The target is a DUF952 domain-containing protein from Dikarya, possibly a single domain of it.

Target sequence: MSTESANPTYIYKLIPYTAPPPTPLPPALPVSELDQKSGFIHLSTALQIPGTLKHFFTDDPSVYILRIPYSAIEKDIRWESPDAKVCGSRPGESLFPHLYNGLKLGRDEVDSMQAWTRTEGGGWDEALKQAQEWLVL

Starting minibinder: MSALERLKKALREGRYFDEGYYIIREFQEADPEEAERILEEAGDDFDKFMRLARKNPKLRKLLKLR

This is the structural model for those sequences.
């Protein structure tokens, strides 16, 4: 039995508004050019989402966010620094979850999806507030 | 320390974010002289870097690789 304090319950994928996920989700979503070049899928913890939104989605009007049970992908996750040079065995503020499973993420992994809208003046604060129970730490 | 190494240090210290490092690295590979100029102007200020990047046609295009 794993301890609740060590691993996240869920991991998330942020998808820009210009690449809406197909509905229904396919077994493998289209792979972004960045993930293709990296050789792994870039994922985020709930704690990492606000910073990523504020820095990389600053002017986007909306975003798609996929929620993935950690247990579904745990065996293929490496917790790495952004340049993939430093690895840890657990989540950390400076380590990001990278999915090394052959670039496959879709209906077998994703348990739910939300689309958030950025507000004028408030940015992502309202979306983050509305989703606070869906974003499980 | 090169611009890329300063960026790597900032990322390990939590000042930049995952996809940002890879996107900026793509820009530096495509146009290293312009990348160095922009990184030098921005220093450790990631918000300033993003403002400069959105004004640069090549880097603005790369910011959409996500």
């Amino acid at each position: 039995m794993s301890t609740e304090s060590a691993n996240p319950t869920y991991i998330y994928k942020l998808i820009p508004y210009t690449a809406p996920p197909p509905t229904p989700l396919p077994p493998a979503l289209p792979v972004s050019e960045l993930d293709q070049k990296s050789g792994f899928i870039h994922l985020s913890t709930a704690l990492q989402i606000p910073g990523t939104l504020k820095h990389f989605f600053t002017d986007d009007p909306s975003v798609y966010i996929l929620r993935i049970p950690y247990s579904a992908i745990e065996k293929d996750i490496r917790w790495e620094s952004p340049d993939a040079k430093v690895c840890g065995s657990r989540p950390g503020e400076s380590l990001f979850p990278h999915l090394y499973n052959g670039l496959k993420l879709g209906r077998d992994e994703v348990d739910s999806m939300q689309a958030w809208t950025r507000t004028e003046g408030g940015g992502w604060d309202e979306a983050l507030k509305q989703a606070q129970e869906w974003l499980v730490l | 320390m090169s611009a890329l190494e300063r960026l790597k240090k900032a990322l390990r210290e939590g000042r930049y974010f995952d996809e940002g490092y890879y996107i900026i690295r793509e820009f530096q590979e495509a146009d290293p002289e312009e990348a160095e100029r922009i990184l030098e102007e921005a220093g450790d200020d990631f918000d300033k870097f993003m403002r400069l990047a959105r004004k640069n046609p090549k880097l603005r295009k790369l910011l959409k690789l996500r």

All structures and outcomes here are computed rather than measured, with each effect obtained by comparing the scores of predicted interfaces.

What happens when the starting binder takes Y21R in helix 2 and L65F in helix 5? Its placement on the target is uncertain, so neither original residue has known partners.

Prediction: The mutant ranks lower, and the starting design remains the current lead. Its placement is also uncertain, so contacts cannot explain the result.

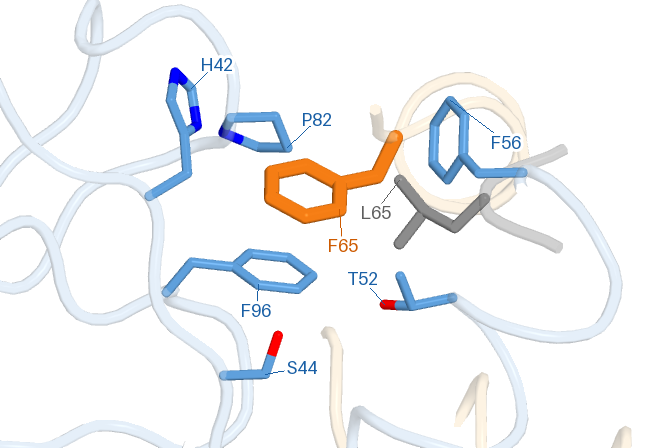
L65F, with the old binder laid onto the new pose, shows the old side chain in gray, the new in orange, and target residues including His42, Phe56 and Phe96 in blue. Only one of the repeated predictions is pictured each time, with dashes for its possible hydrogen bonds; the text goes by what most predictions agree on, which may be fewer bonds.

How does D18I, in helix 2, compare? Binder Asp18 has no reliable contacts at this stage.

Prediction: It is inferior by the score and is dropped. Exchanging the acid for a hydrophobic side chain leaves the binding mode unresolved.

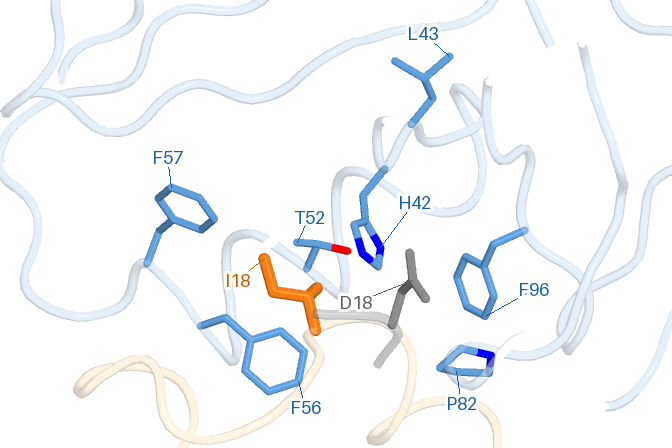
D18I is shown with target His42, Phe56, Phe57 and Phe96.

What is the effect of E13G? Binder Glu13 lies in a loop and has no established target partners.

Prediction: The substitution is predicted to strengthen binding, and the mutant becomes the current lead. The binder now has a defined position, with Gly13 grazing target Glu93 and Ser94. Removing an acid near Glu93 may relieve repulsion, or glycine may let the loop bend more suitably.

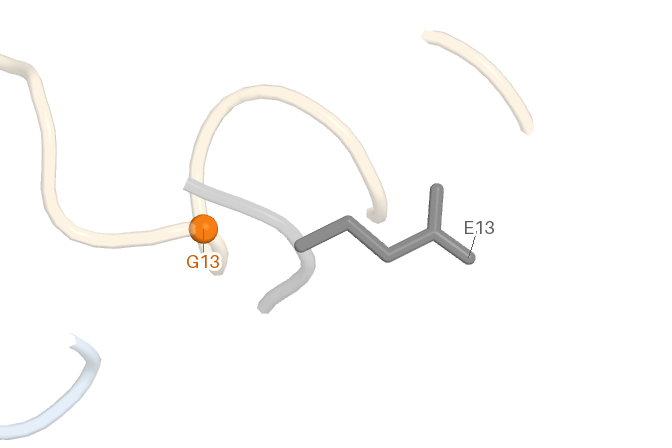
E13G is shown with no target residue near enough to be drawn.

How does D18W fare? In the current lead, binder Asp18 hydrogen-bonds to target His42 and His98 and rests against them and Phe96.

Prediction: This is a large predicted loss, and Asp18 stays. The model can no longer place the binder reliably. Tryptophan lacks the carboxylate that engages the histidines and is probably too bulky for the site.

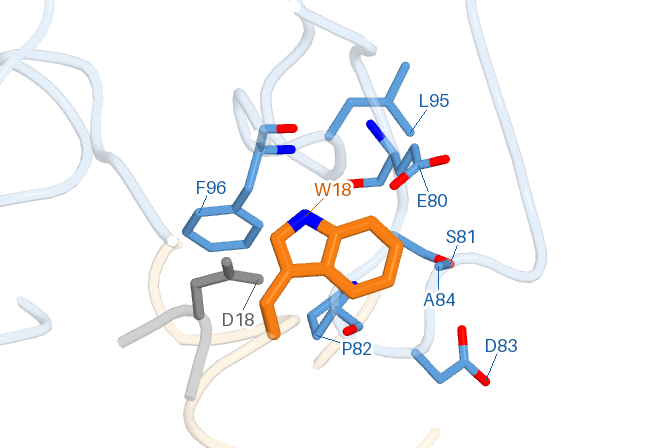
D18W, laid onto the earlier design's pose, is shown with target Pro82, Asp83 and Phe96.

What do G14K, Y21N and R66M do together? The binder's loop residue Gly14 skims target Gln48, Glu93, Ser94 and Phe96, while Tyr21 in helix 2 lies against target Pro82 and Asp83. The terminal Arg66 touches target Pro16 and Phe57, hydrogen-bonds with Ser32 and the Phe56 backbone, and forms a salt bridge with Asp60.

Prediction: The mutant ranks far lower and is discarded. Its position on the target becomes uncertain. Crowding at binder position 14 or lost contacts at 21 and 66 could each contribute.

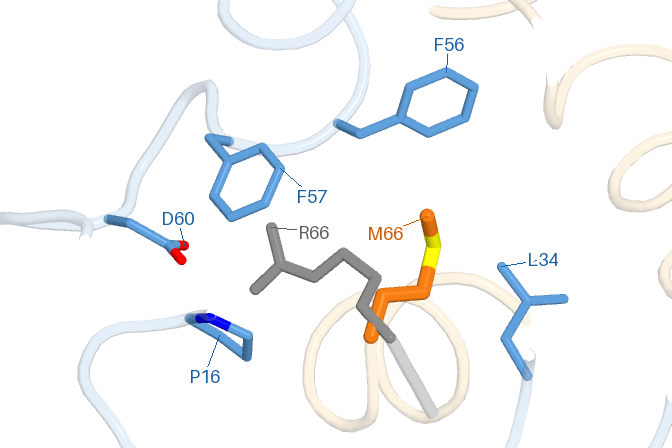
R66M is shown with target Pro16, Leu34, Phe56, Phe57 and Asp60.

What follows from E19L, G20A and E29R, all in helix 2? Binder Glu19 forms a salt bridge with target Lys13 and touches Leu34 and His42, but sits near the like-charged Asp35. Binder Gly20 brushes target Phe56, and Glu29 has no lasting partner.

Prediction: The mutant is superior by the score, and all three substitutions carry forward. Leu19 meets target His42 and Phe56, Ala20 still brushes Phe56, and Arg29 stays clear of the target. Binder Tyr22 gains target Phe40 and His98, while binder Phe17 loses Thr52 and Phe57. Leucine plausibly suits this aromatic patch better than an acid beside Asp35, and alanine may steady the helix, but their shares cannot be separated.

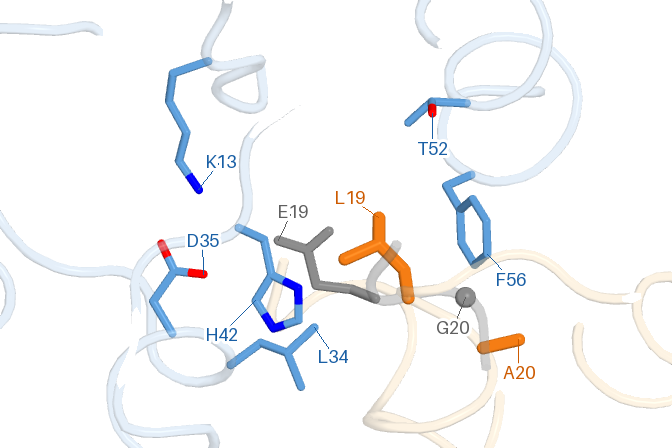
E19L and G20A are shown with target Lys13, Leu34, Asp35, His42 and Phe56.

How do L11I, A20L and I23L compare with the current lead? Binder Leu11 in helix 1 touches target Pro82. In helix 2, Ala20 grazes target Phe56, and Ile23 contacts Leu34 and Phe56.

Prediction: The set is predicted to weaken binding and is not kept. Ile11 and Leu23 retain their partners and Leu20 meets Phe56 more fully, but binder Lys8 loses target Asp83 and binder Met50 loses His55. The reshaped side chains may shift the helices slightly.

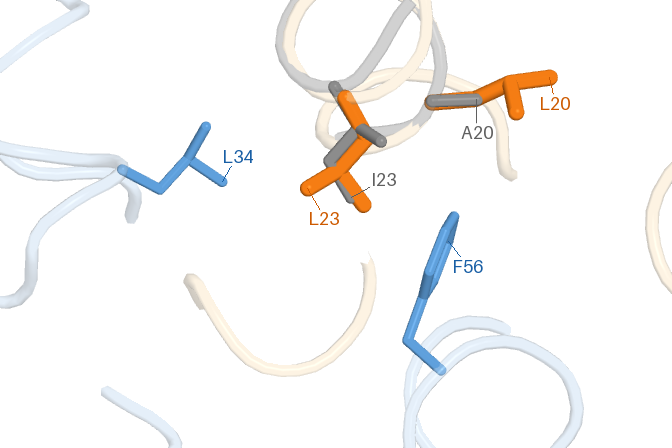
I23L and A20L are shown with target Leu34 and Phe56.

What comes of G14A with F17A? Binder Gly14 only skims target Ser94, while Phe17 in helix 2 lies against target Gly51, His55 and Phe56.

Prediction: The pair is a predicted gain and defines the current lead. Ala14 grazes target Phe96, and Ala17 rests against it. Binder Tyr16 now reaches target Phe56 and binder Arg15 reaches Gln48, although binder Leu19 loses His42 and Tyr22 exchanges Phe40 for Leu34. Removing the ring may make room for Tyr16, though neither substitution is tested alone.

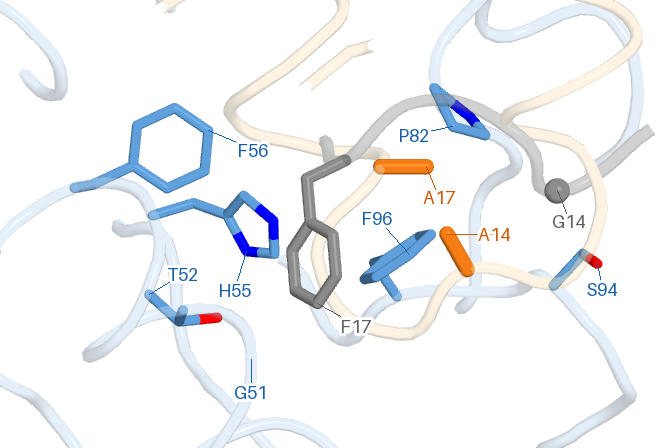
F17A and G14A are shown with target Gly51, His55, Phe56, Ser94 and Phe96.

Where does D18A rank? Binder Asp18 hydrogen-bonds to target His42 and His98 and contacts Phe96.

Prediction: It ranks far lower, so Asp18 is retained. The binder again lacks a dependable placement. Because a small replacement fares poorly just as a large one does, the carboxylate's hydrogen bonds are probably what matters.

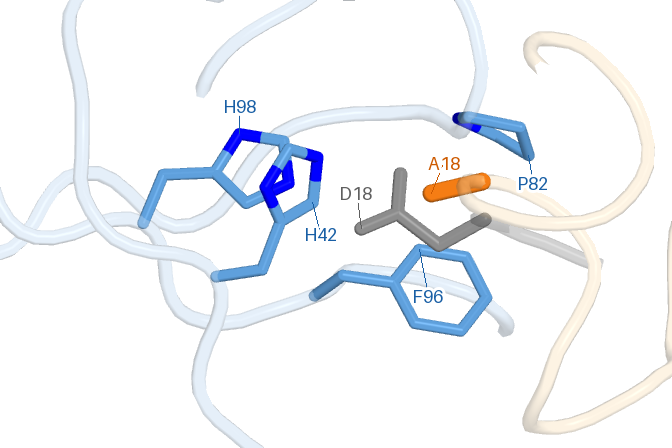
D18A is shown with target His42, Pro82, Phe96 and His98.

What is the effect of A17G with D47N? Binder Ala17 touches target Phe96, and binder Asp47 in helix 4 hydrogen-bonds to target His55.

Prediction: The mutant is inferior by the score and is set aside. Gly17 only brushes target Pro82 and Phe96, Asn47 keeps the hydrogen bond, and binder Arg54 gains contact with target Thr58. Losing the methyl group may loosen both the fit and the helix, though the charge removed at position 47 could also matter.

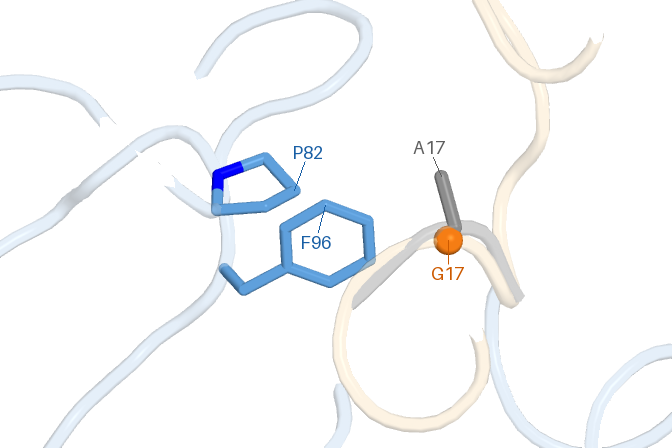
A17G is shown with target Pro82 and Phe96.

How do R15K and L65K fare? The binder's loop residue Arg15 forms a salt bridge with target Glu4 and lies along Leu47 and Gln48. Binder Leu65 touches target Glu33 and makes backbone hydrogen bonds with Glu33 and Leu34.

Prediction: The ranking is about the same, and the current lead stands. Lys15 keeps Leu47 and Gln48 but loses Glu4. Lys65 forms a salt bridge with Glu33 and keeps the backbone bond to Leu34 alone. These changes may offset each other, or each may matter little.

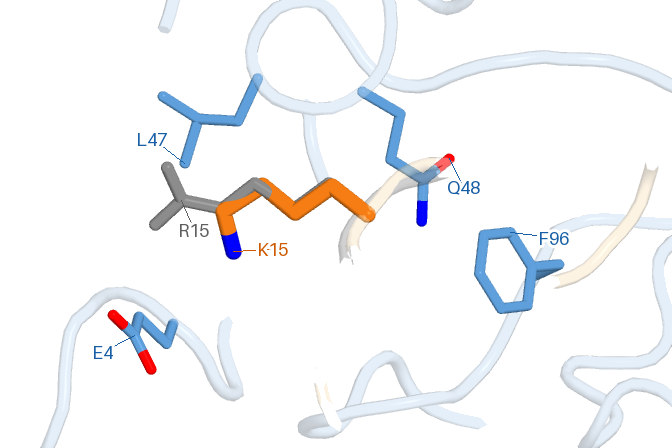
R15K is shown with target Glu4, Leu47, Gln48 and Phe96.

What do L62V and L65M do in helix 5? Binder Leu62 has no persistent target contact, while Leu65 touches target Glu33 and pairs its backbone with Glu33 and Leu34.

Prediction: They are predicted to strengthen binding, and both enter the current lead. Val62 stays off the interface. Met65 preserves the backbone bonds and extends its side-chain contacts to target Leu34 and Lys37. Binder Tyr22 gains target Phe40 and His42, and Ala20 settles against Phe56, while binder Gly13 loses a hydrogen bond to Ser94 and Leu19 loses Leu34. Flexible methionine may follow this surface better, but valine could contribute indirectly.

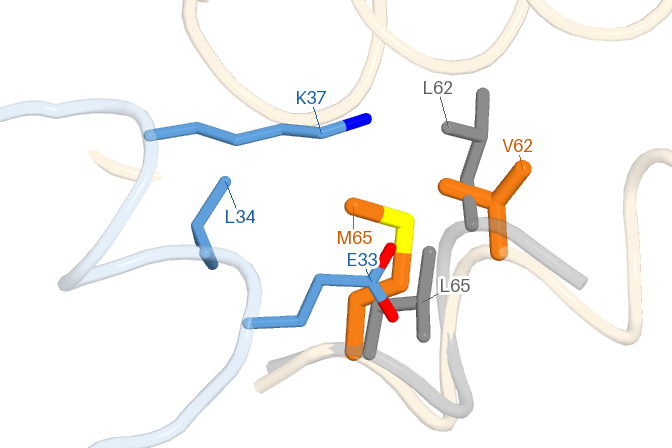
L65M and L62V are shown with target Glu33, Leu34 and Lys37.

How does R15S with E34N compare? Binder Arg15 contacts target Leu47 and Gln48, whereas binder Glu34 in helix 3 has no regular partner.

Prediction: The mutant is level by the score and is not adopted. Ser15 keeps only Gln48, Asn34 remains away from the target, and binder Arg54 no longer rests on target Thr58. The long side chain at position 15 appears dispensable.

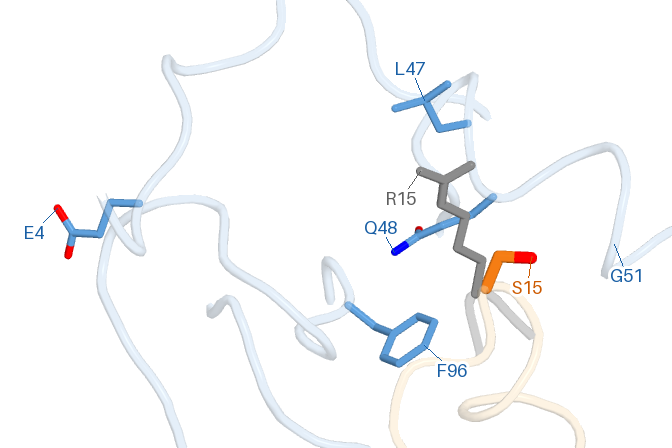
R15S is shown with target Glu4, Leu47 and Gln48.

What happens when R15S is paired with R12E? Binder Arg12, in the same loop, has no lasting target contact, and Arg15 lies along target Leu47 and Gln48.

Prediction: Predicted binding is essentially unchanged, so both arginines stay. Glu12 grazes target Ser94 and Ser15 touches Gln48. Binder Gly13 regains its hydrogen bond to Ser94, and binder Arg54 trades its fit against target Thr58 for a salt bridge with Asp59. The loop seems not to need its positive charges.

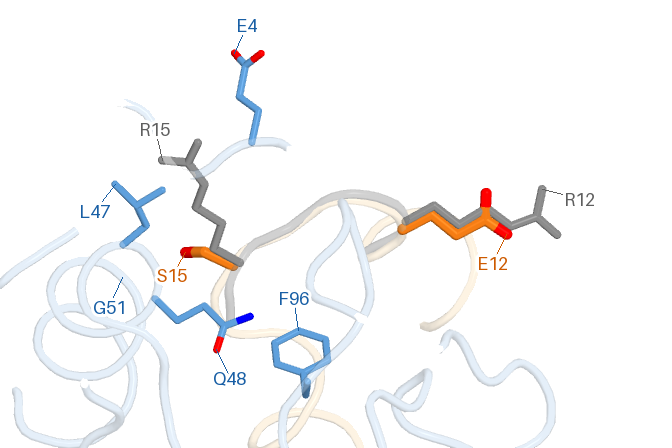
R15S and R12E are shown with target Glu4, Leu47 and Gln48.

What is the result of L19F with R66A? Binder Leu19 contacts target Phe56. Binder Arg66 engages target Pro16, Ser32, Phe56, Phe57 and Asp60.

Prediction: The mutant is far inferior by the score and is dropped. Phe19 touches target Thr52 and Phe56, but binder Ala20 loses its fit against Phe56. Ala66 retains only the backbone bond to Ser32. The larger ring may crowd the centre, the shortened terminus may lose useful contacts, or both.

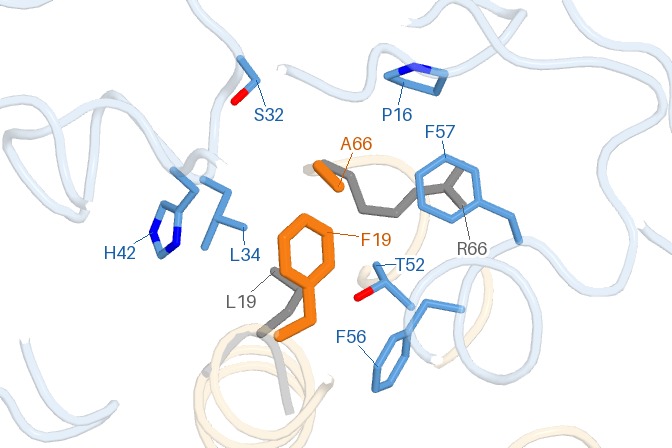
R66A and L19F are shown with target Pro16, Ser32, Thr52, Phe56 and Phe57.

Where do D18E and F46W rank together? Binder Asp18 bonds to target His42 and His98, and binder Phe46 in helix 4 lies against target His55 and Phe56.

Prediction: They rank far lower, and neither is kept. Glu18 and Trp46 preserve those contacts, yet binder Tyr22 loses target Phe40 and binder Met50 loses Phe56. One or both larger side chains may push the surfaces apart, so keeping the same partners need not preserve the fit.

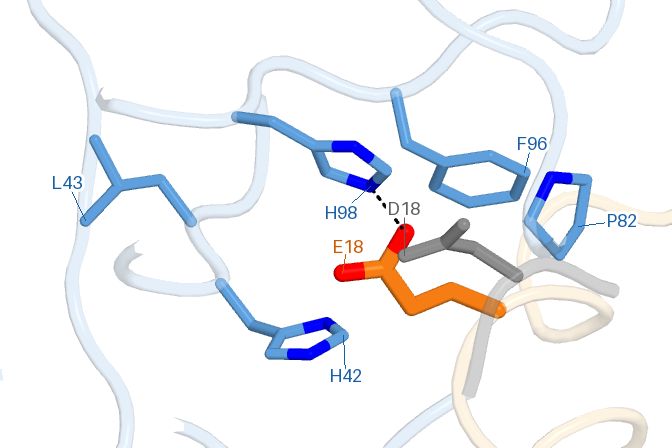
D18E is shown with target His42, Phe96 and His98.

What do Y22W and R66L do? Binder Tyr22 in helix 2 touches target Phe40 and His42. Binder Arg66 contacts target Pro16 and Phe57 and makes polar bonds with Ser32, Phe56 and Asp60.

Prediction: There is no clear predicted gain or loss, and the current lead holds. Trp22 moves to target Leu34 and Lys37, binder Leu19 regains Leu34 and His42, and Leu66 keeps only Phe57. The Asp60 salt bridge thus seems dispensable here. Covering Phe57, which Ala66 does not do, may matter more, although the accompanying substitutions blur the comparison.

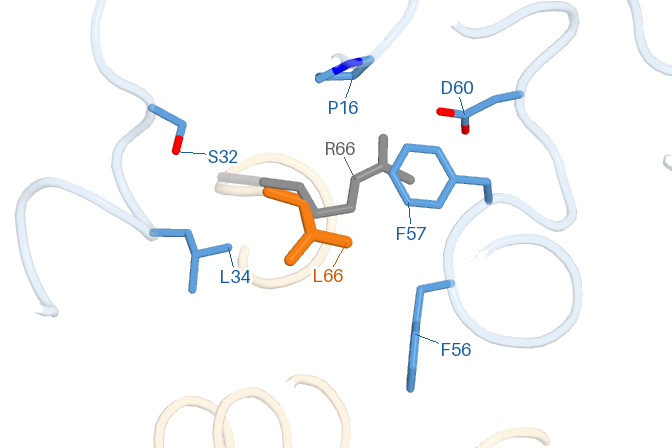
R66L is shown with target Pro16, Ser32, Phe57 and Asp60.

How does Y16E with D18G fare? The binder's loop residue Tyr16 covers target Gly51, His55 and Phe56, and Asp18 bonds to target His42 and His98.

Prediction: The pair is predicted to weaken binding greatly and is discarded. Glu16 merely brushes His55, and Gly18 grazes target Pro82. A new salt bridge from binder Asp47 to target Lys54 does not compensate. Losing the histidine bonds could suffice, as D18A suggests, and losing the tyrosine ring may add to the cost.

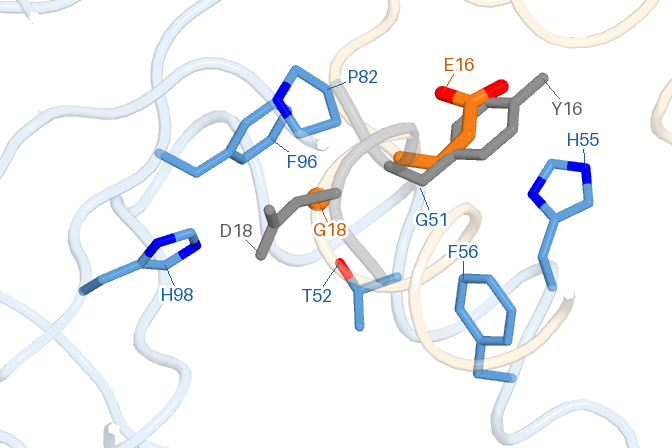
Y16E and D18G are shown with target His55, Phe56, Pro82, Phe96 and His98.

The best design overall carries E13G, G14A, F17A, E19L, G20A, E29R, L62V and L65M. It ranks far higher than the start and has a confidently predicted interface.

Final sequence: MSALERLKKALRGARYADLAYYIIREFQRADPEEAERILEEAGDDFDKFMRLARKNPKLRKVLKMR

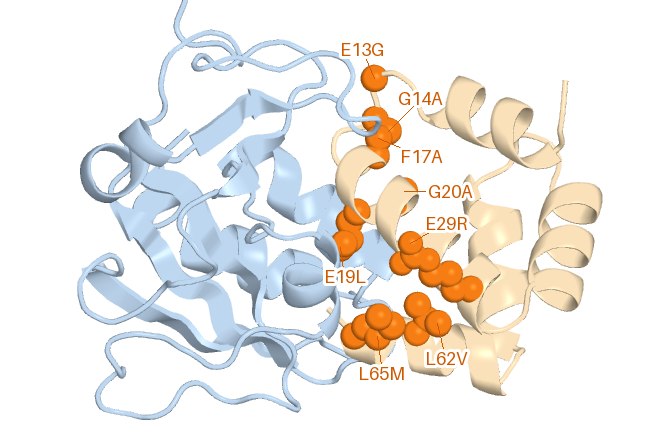
The final complex shows the target in pale blue, the binder in pale orange, and side chains that differ from the start as orange spheres.

Against this target, the predictions most clearly favor aspartate at binder position 18, hydrogen-bonded to target His42 and His98. Every mutant that replaces it ranks lower, even one using glutamate alongside F46W. They also favor a hydrophobic cluster around target Phe56, supplied by binder Tyr16, Leu19, Ala20, Ile23, Phe46 and Met50, with small residues nearby: glycine at 13 and alanine at 14 and 17, beside target Phe96.

Around that centre, the favored design sets binder Tyr21 against target Pro82 and Asp83, and Tyr22 against Phe40 and His42. Binder Glu26, Asp47 and Arg54 make polar contacts with target Lys37, His55 and Thr58, respectively. At the binder's end, the predictions favor methionine at 65 along target Glu33, Leu34 and Lys37, and a side chain at 66 long enough to reach Phe57. Binder positions 12, 15 and 34 appear tolerant. The changes to avoid are replacing Asp18 and, less certainly because they come in combinations, using glycine at 17 or adding bulk at 19, 20 or 46.